# Designing a nanobody against a ComGF family competence protein

The target is the ComGF family competence protein from Latilactobacillus curvatus.

Target sequence: MATTKTLTHTTQLTQMERQNINWHISMIELDRFLDDAQFISIEQANYEQQLTVAKDSKRRYTLTKTKKELVVSSTKNGYMPLFDGVSRLKMVYHEPFLELEARLSDGTAYQHECFLEAQHDTKNTD

Starting nanobody, numbered sequentially along the chain: QVQLVESGGGLVQAGGSLRLSCAASGSISSNNPAGWYRQAPGKQRELVAAITLQGRTKYADSVKGRFTLSRDNAKNTVYLQMNSLKPEDTAVYYCNVPSPRSYWGQGTQVTVSS

In silico complex, binder last:
């Protein structure tokens, strides 16, 4: 007769606490991903914003929401999911900052500001 | 109405230090991101250092380890501590708040003599 012994760690994070930690981890990953990237554009496609960045002359990536998932993808280099449960994504670029807001279906909103360099010379000394 | 006031520039010998200050007033939140840019004669304006709303900093490679960006939220002020200055650091330094609309200070001259 086998006796099942369960050592239960009685401390559990609430769903909201887990979600906050996951968001934080995802934004650390996004920051690291963007560290060697340059901004190309933000375009509206099918009611979703799509950020395009380059890492060099060949490697291009997009950040967008696909269904409810915030994801970085590339036709050549695969798929990097960042965060789930997103109902609305908003992105704004003001060099050298990418501002990102993810709104969940329950109305919770997460915000994050990333560094993202511009791709070509900016002549803003008008 | 928003004002950015840079101060702390001047003439210094190579190897010296300066501390730049940027004070923001008006309706810009003290939590707005801030950047320091510089422009030498005949060159494009370049990022020197910036800080995000979350407090993450970024430095140009040419100044890493020598310059330190800090923020005093109580005074709505951002500081740039510049150590081990080199003649190539000579430029007009501008404080910038890029969101929701770029706001620039009038600039402060830093001159590093050899």
């Amino acid at each position: 007769m086998a006796t099942t012994k369960t050592l239960t760690h009685t401390t559990q994070l609430t769903q909201m606490e887990r979600q906050n930690i996951n968001w934080h981890i995802s934004m650390i990953e996004l920051d690291r991903f963007l560290d060697d990237a340059q901004f190309i554009s933000i375009e509206q496609a099918n009611y979703e914003q799509q950020l395009t960045v380059a890492k060099d002359s060949k490697r291009r990536y997009t950040l967008t929401k696909t269904k409810k998932e915030l994801v970085v993808s590339s036709t050549k280099n695969g798929y990097m999911p960042l965060f789930d449960g997103v109902s609305r994504l908003k992105m704004v670029y003001h060099e050298p900052f990418l501002e990102l807001e993810a709104r969940l279906s329950d109305g919770t909103a997460y915000q994050h500001e990333c560094f993202l360099e511009a791709q070509h010379d900016t002549k803003n000394t008008d | 109405q928003v004002q950015l006031v840079e101060s702390g520039g001047g003439l210094v010998q190579a190897g010296g230090s300066l501390r730049l200050s940027c004070a923001a007033s008006g309706s810009i939140s003290s939590n707005n991101p801030a950047g320091w840019y510089r422009q030498a004669p005949g060159k494009q304006r370049e990022l020197v250092a910036a800080i995000t709303l979350q407090g993450r900093t970024k430095y140009a490679d040419s100044v890493k380890g020598r310059f330190t960006l800090s923020r005093d939220n109580a005074k709505n002020t951002v500081y740039l501590q510049m150590n081990s200055l080199k003649p190539e650091d000579t430029a007009v330094y501008y404080c910038n708040v890029p969101s929701p609309r770029s706001y620039w200070g009038q600039g402060t001259q830093v001159t590093v003599s050899s």

All structures and outcomes here are computed predictions, and none has been checked by experiment.

## 1. P100G+S102N

Is P100G+S102N predicted to bind more tightly or more loosely than the starting nanobody?

More loosely. Both substitutions lie in the binder's CDR3. G100, like the proline before it, only grazes target H94, while N102 packs against H94 where the serine had no steady contact. Elsewhere, binder P98 and S99 lose their hydrogen bonds to target H94 and E99, and binder Q54 trades one to the target's E113 backbone for one to H112. The losses may outweigh the new packing, though neither substitution can be singled out. The starting sequence remains the working design, the best so far.

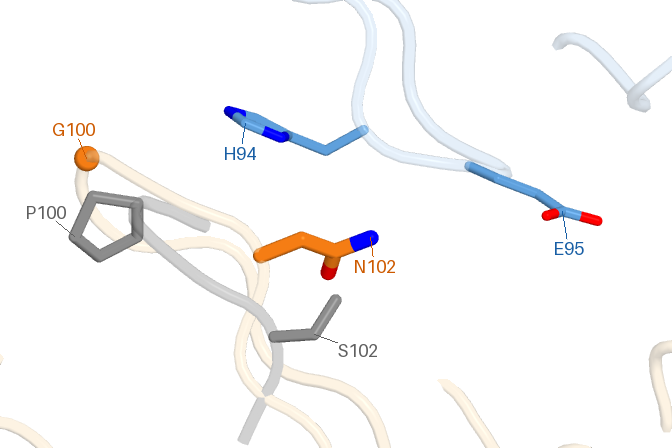
P100G+S102N near target H94 and E95, with old side chains in gray, new ones in orange and target residues in blue. These views use one predicted model apiece and draw its polar contacts as dashes; the text goes by what most predictions agree on, which may be fewer bonds.

## 2. P98V+P100G

Should P98V+P100G be a priority when choosing binders to make?

Yes, predicted binding rises. In CDR3, V98 keeps the proline's packing on target H94 and F97, and the backbone hydrogen bond to H94 moves from position 98 to G100. Binder L47 gains packing on target E117, and binder R56 takes over from Q54 in bonding to the target's E113 backbone, while L53 and Q54 lose some packing. Removing both proline rings may let the loop settle more comfortably, but the credit belongs to the pair. Both substitutions enter the working design.

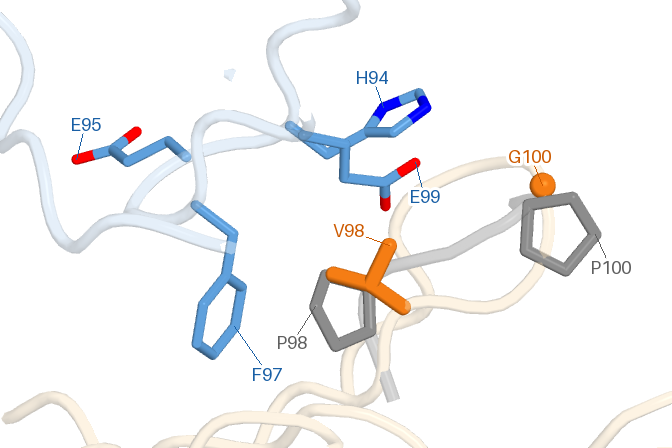
P98V+P100G beside target H94, E95, F97 and E99.

## 3. Q54G

Which is expected to bind more tightly, Q54G or the working design?

Neither, as they look about equivalent. Q54, in CDR2, now only brushes target E113, and glycine makes no steady contact. The side chain appears dispensable here, and the working design keeps Q54.

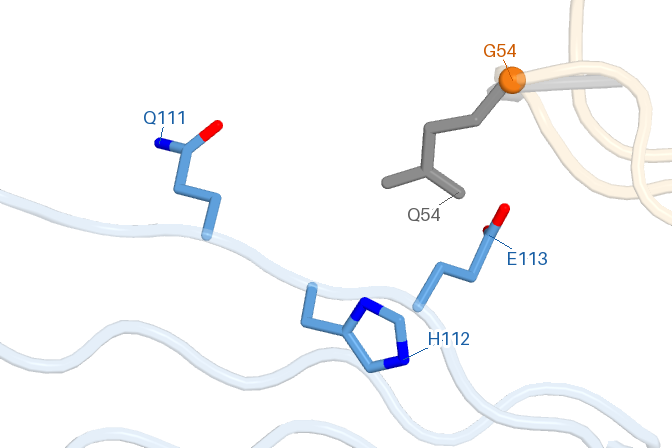
Q54G near target Q111, H112 and E113.

## 4. K58R

Is K58R likely to improve, impair or maintain binding?

It is predicted to impair it. K58, in CDR2, packs on target F115 and forms a salt bridge with E117. Arginine keeps both and adds a salt bridge to the target's helical D35, so the contacts do not explain the decline. Its broader charged tip may fit less well. K58 stays.

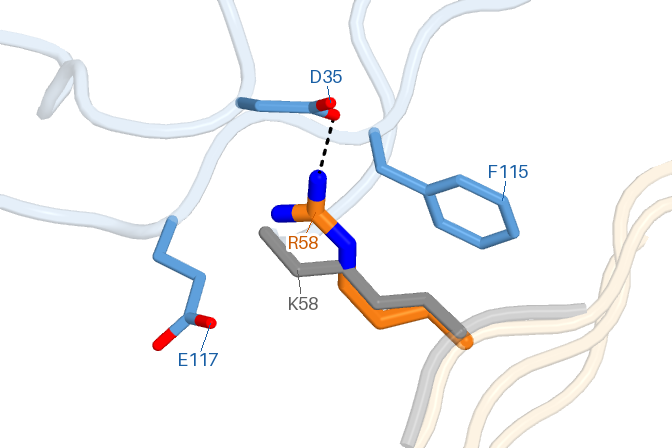
K58R with target D35, F115 and E117.

## 5. I51M+T52R

Does the model make I51M+T52R a tighter or a looser binder than the working design?

Much looser. In CDR2, I51 lies at the fringe of target F97 and F115, while T52 packs against both and against E113. The variant has no reliable docked position, so its contacts cannot be read. A long, charged arginine may not fit where threonine nestles against the aromatic rings, but the methionine could also contribute. Neither is kept.

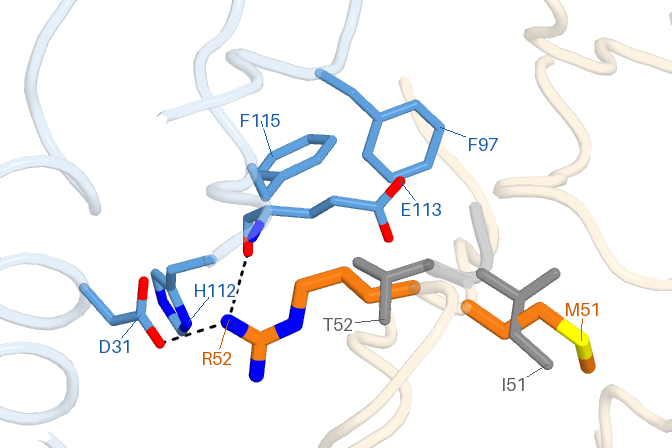
I51M+T52R near target D31, F97, H112, E113 and F115.

## 6. I51R+S102T

Does I51R+S102T deserve priority?

No, predicted binding falls sharply. Binder I51 makes only glancing contact with target F97 and F115, as does binder S102 with H94 and E95. After the substitutions, the model cannot place the nanobody with confidence. Replacing a hydrophobic residue with a charged one is the more drastic change and might disturb CDR2, although this pair cannot establish that. The working design is unchanged.

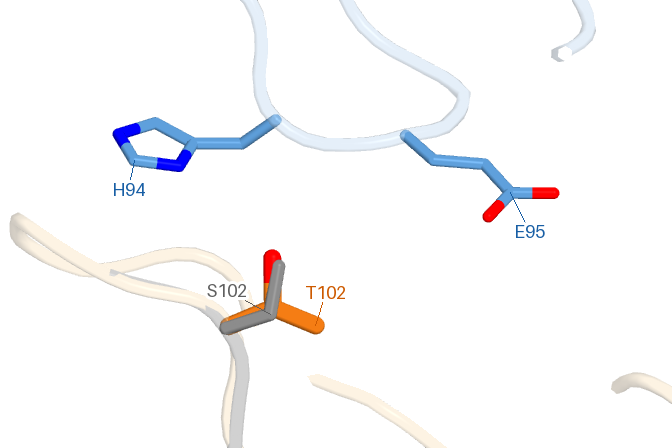
S102T near target H94 and E95, with the variant laid onto the earlier design's pose.

## 7. S102V

Between S102V and the working design, which has the tighter predicted binding?

The working design. Valine packs on target H94, where the CDR3 serine only skimmed H94 and E95. It also removes a hydroxyl beside two polar target residues, which suggests that nonpolar packing alone is a poor trade here. The substitution is dropped.

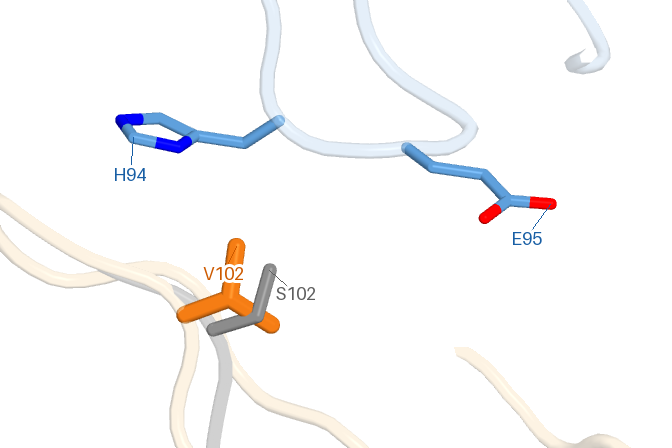
S102V beside target H94 and E95.

## 8. S102T

What is S102T alone expected to do to binding?

It likely maintains it. Threonine keeps a hydroxyl and, like serine, only lightly touches target H94 and E95. Being close to valine in shape, it supports the idea that polarity matters here. It also points to I51R as the likely problem in variant 6. The working design retains serine.

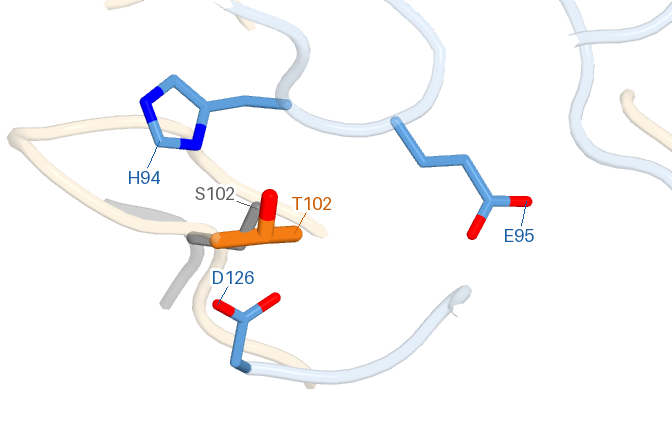
S102T with target H94, E95 and D126.

## 9. A50F+N96L

Is the modelled binding of A50F+N96L tighter or looser than that of the working design?

Far looser. A50, in CDR2, packs on target F97 and F115, and N96, in CDR3, sits at the edge of target E95 and P96. No convincing complex emerges for the variant. If even alanine reaches both target rings, phenylalanine may have too little room, though the effect of leucine cannot be separated out. Both are set aside.

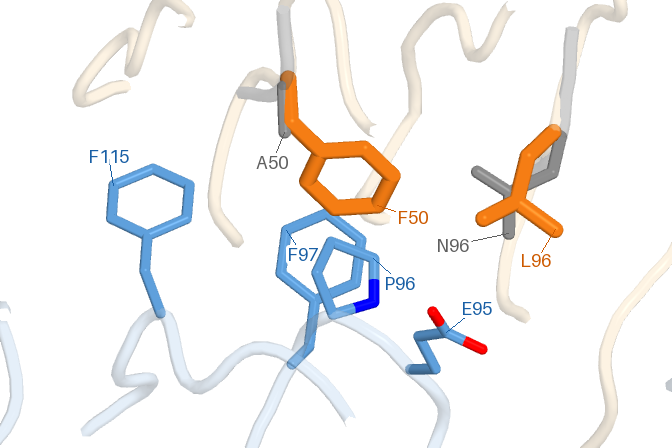
A50F+N96L laid onto the earlier design's pose, with target E95, P96, F97 and F115.

## 10. S102N

Should S102N move up the list of binders to make?

Yes, computed binding improves. Where serine made only faint contact, asparagine packs on target H94 and hydrogen bonds to the backbone of E95. The binder's framework also engages: Y37 hydrogen bonds to target E95, and Q44 both bonds to and packs on target H120. The amide seems to supply the packing that valine offered while remaining polar.

The same substitution was part of variant 1, which still had P98, so its value apparently depends on the surrounding loop. N102 joins the working design.

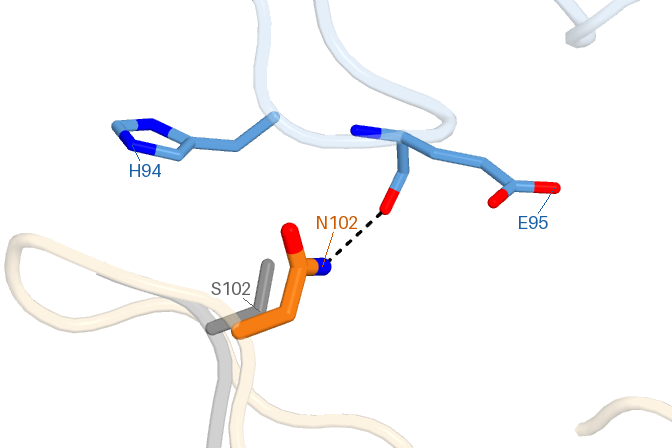
S102N beside target H94 and E95.

## 11. T52S

Which should bind more tightly in the model, T52S or the working design?

The working design, by a wide margin. Threonine packs on target F97, E113 and F115, whereas serine, one methyl group smaller, hardly reaches them. Binder Y37 also loses its hydrogen bond to target E95. The methyl probably fills a small space against the target's strands and helps seat the nanobody. T52 stays.

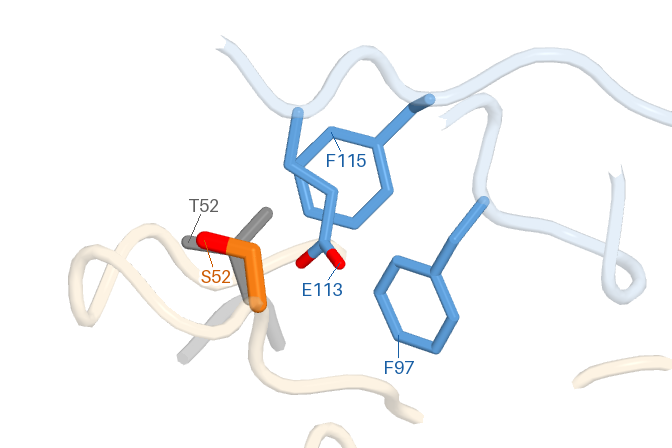
T52S against target F97, E113 and F115.

## 12. G100S

Would G100S improve, impair or maintain predicted binding?

It impairs it severely. Serine preserves the backbone hydrogen bond to target H94, and binder Q44 loses its packing on target H120, which hardly explains so large a decline. CDR3 may need a backbone shape that glycine adopts more easily. G100 is retained.

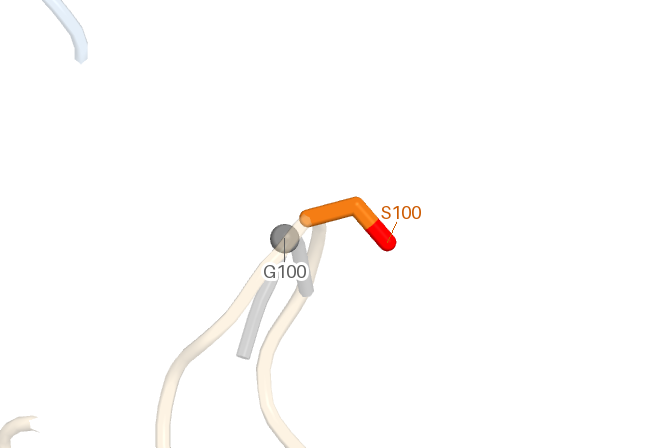
G100S, with no target residue close enough to be drawn.

## 13. N96T

Is N96T expected to bind more tightly or more loosely than the working design?

More tightly. The asparagine only grazes target E95 and P96, and threonine has no steady target contact, so direct contacts do not account for the gain. Threonine favors extended backbones and may steady the base of CDR3. T96 is carried forward.

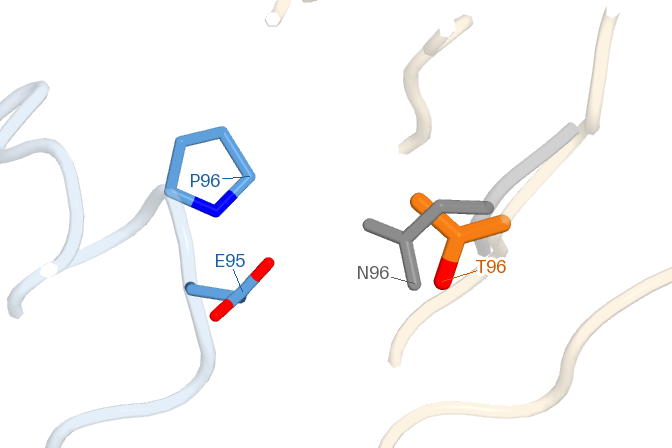
N96T near target E95 and P96.

## 14. I51W

Is I51W worth prioritizing?

No, predicted binding drops steeply. Isoleucine has little contact with target F97 and F115, yet with tryptophan the model finds no dependable binding arrangement. Every variant that replaces I51 fares badly, which suggests that it supports CDR2 and its contact-making neighbors, binder A50 and T52. I51 remains.

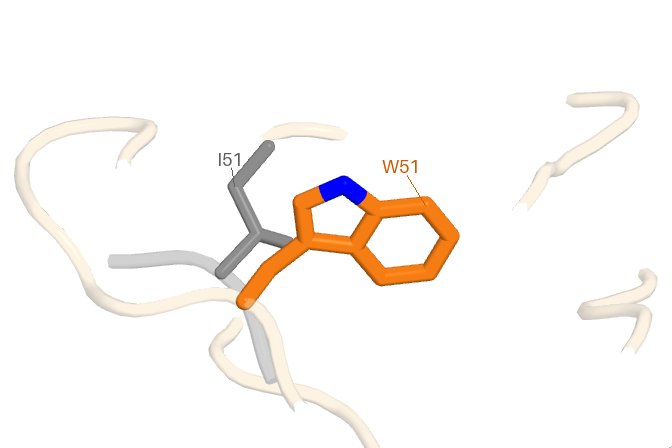
I51W, with no target residue near enough to be shown.

## 15. T52F+T57M

Does T52F+T57M or the working design have the stronger computed binding?

The working design, by far. In CDR2, T52 rests on target F97, E113 and F115, while T57 only brushes F115. The variant cannot be docked with confidence. Phenylalanine may overfill the space that serine underfills, although methionine may share responsibility. Both threonines are kept.

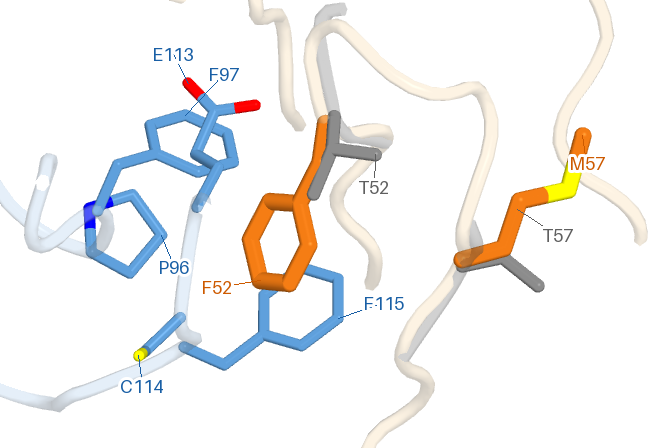
T52F+T57M laid onto the earlier design's pose, with target P96, F97, E113, C114 and F115.

## 16. K58I

Is binding likely to rise, fall or hold with K58I?

It is predicted to fall heavily. In the current working design, K58 forms salt bridges with both target D35 and E117 and packs on F115. Isoleucine leaves no trustworthy model of the complex. Being shorter and uncharged, it cannot pair with either acid, a plausible reason for the loss. K58 stays.

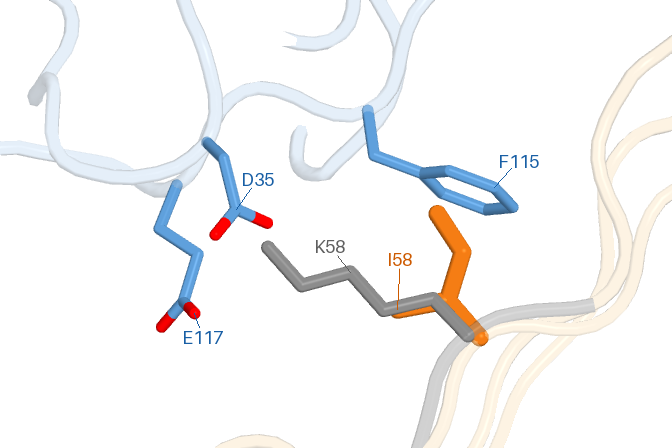
K58I laid onto the earlier design's pose, with target D35, F115 and E117.

## The final design

The best design is variant 13, which carries N96T+P98V+P100G+S102N, all in CDR3. It is predicted to bind far better than the starting nanobody, and its interface is modelled with confidence.

Final sequence: QVQLVESGGGLVQAGGSLRLSCAASGSISSNNPAGWYRQAPGKQRELVAAITLQGRTKYADSVKGRFTLSRDNAKNTVYLQMNSLKPEDTAVYYCTVVSGRNYWGQGTQVTVSS

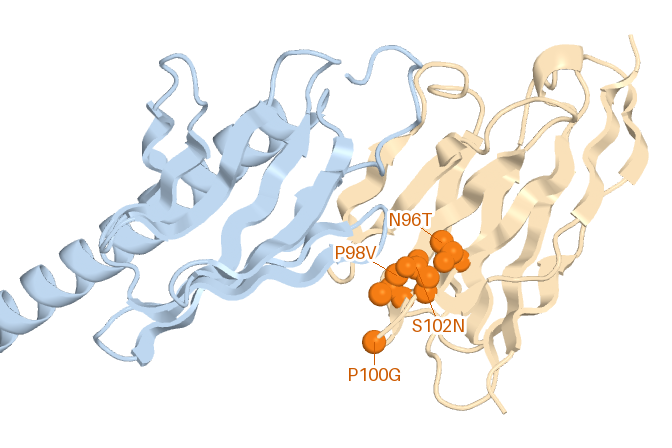
The final complex, with the target in pale blue, the binder in pale orange and side chains that differ from the start as orange spheres.

## What this target wants from a binder

The predictions favor compact side chains against target F97, E113 and F115. Binder P33, A50 and T52 cover this patch, with threonine the best fit tried at 52 and isoleucine preferred at 51. The L53 backbone hydrogen bonds to target E113, while the Q54 side chain appears optional.

Beside that patch, the models pair positive charges with the target's acids: binder R56 with D31, and K58, preferably lysine, with D35 and E117. The framework contributes too, with R45 pairing with target E95, Y37 and L47 packing on target P96, and Q44 bonding to target H120.

Around target H94, the predictions favor a CDR3 with valine packing at 98, glycine offering a backbone hydrogen bond at 100 and asparagine reaching the target's E95 backbone from 102. Threonine is favored at 96 despite lacking a steady contact.

They argue against shrinking T52, removing the charge at 58, putting serine at 100 or putting valine at 102. Larger residues at 50 to 52 also look risky, although only I51W tests this alone.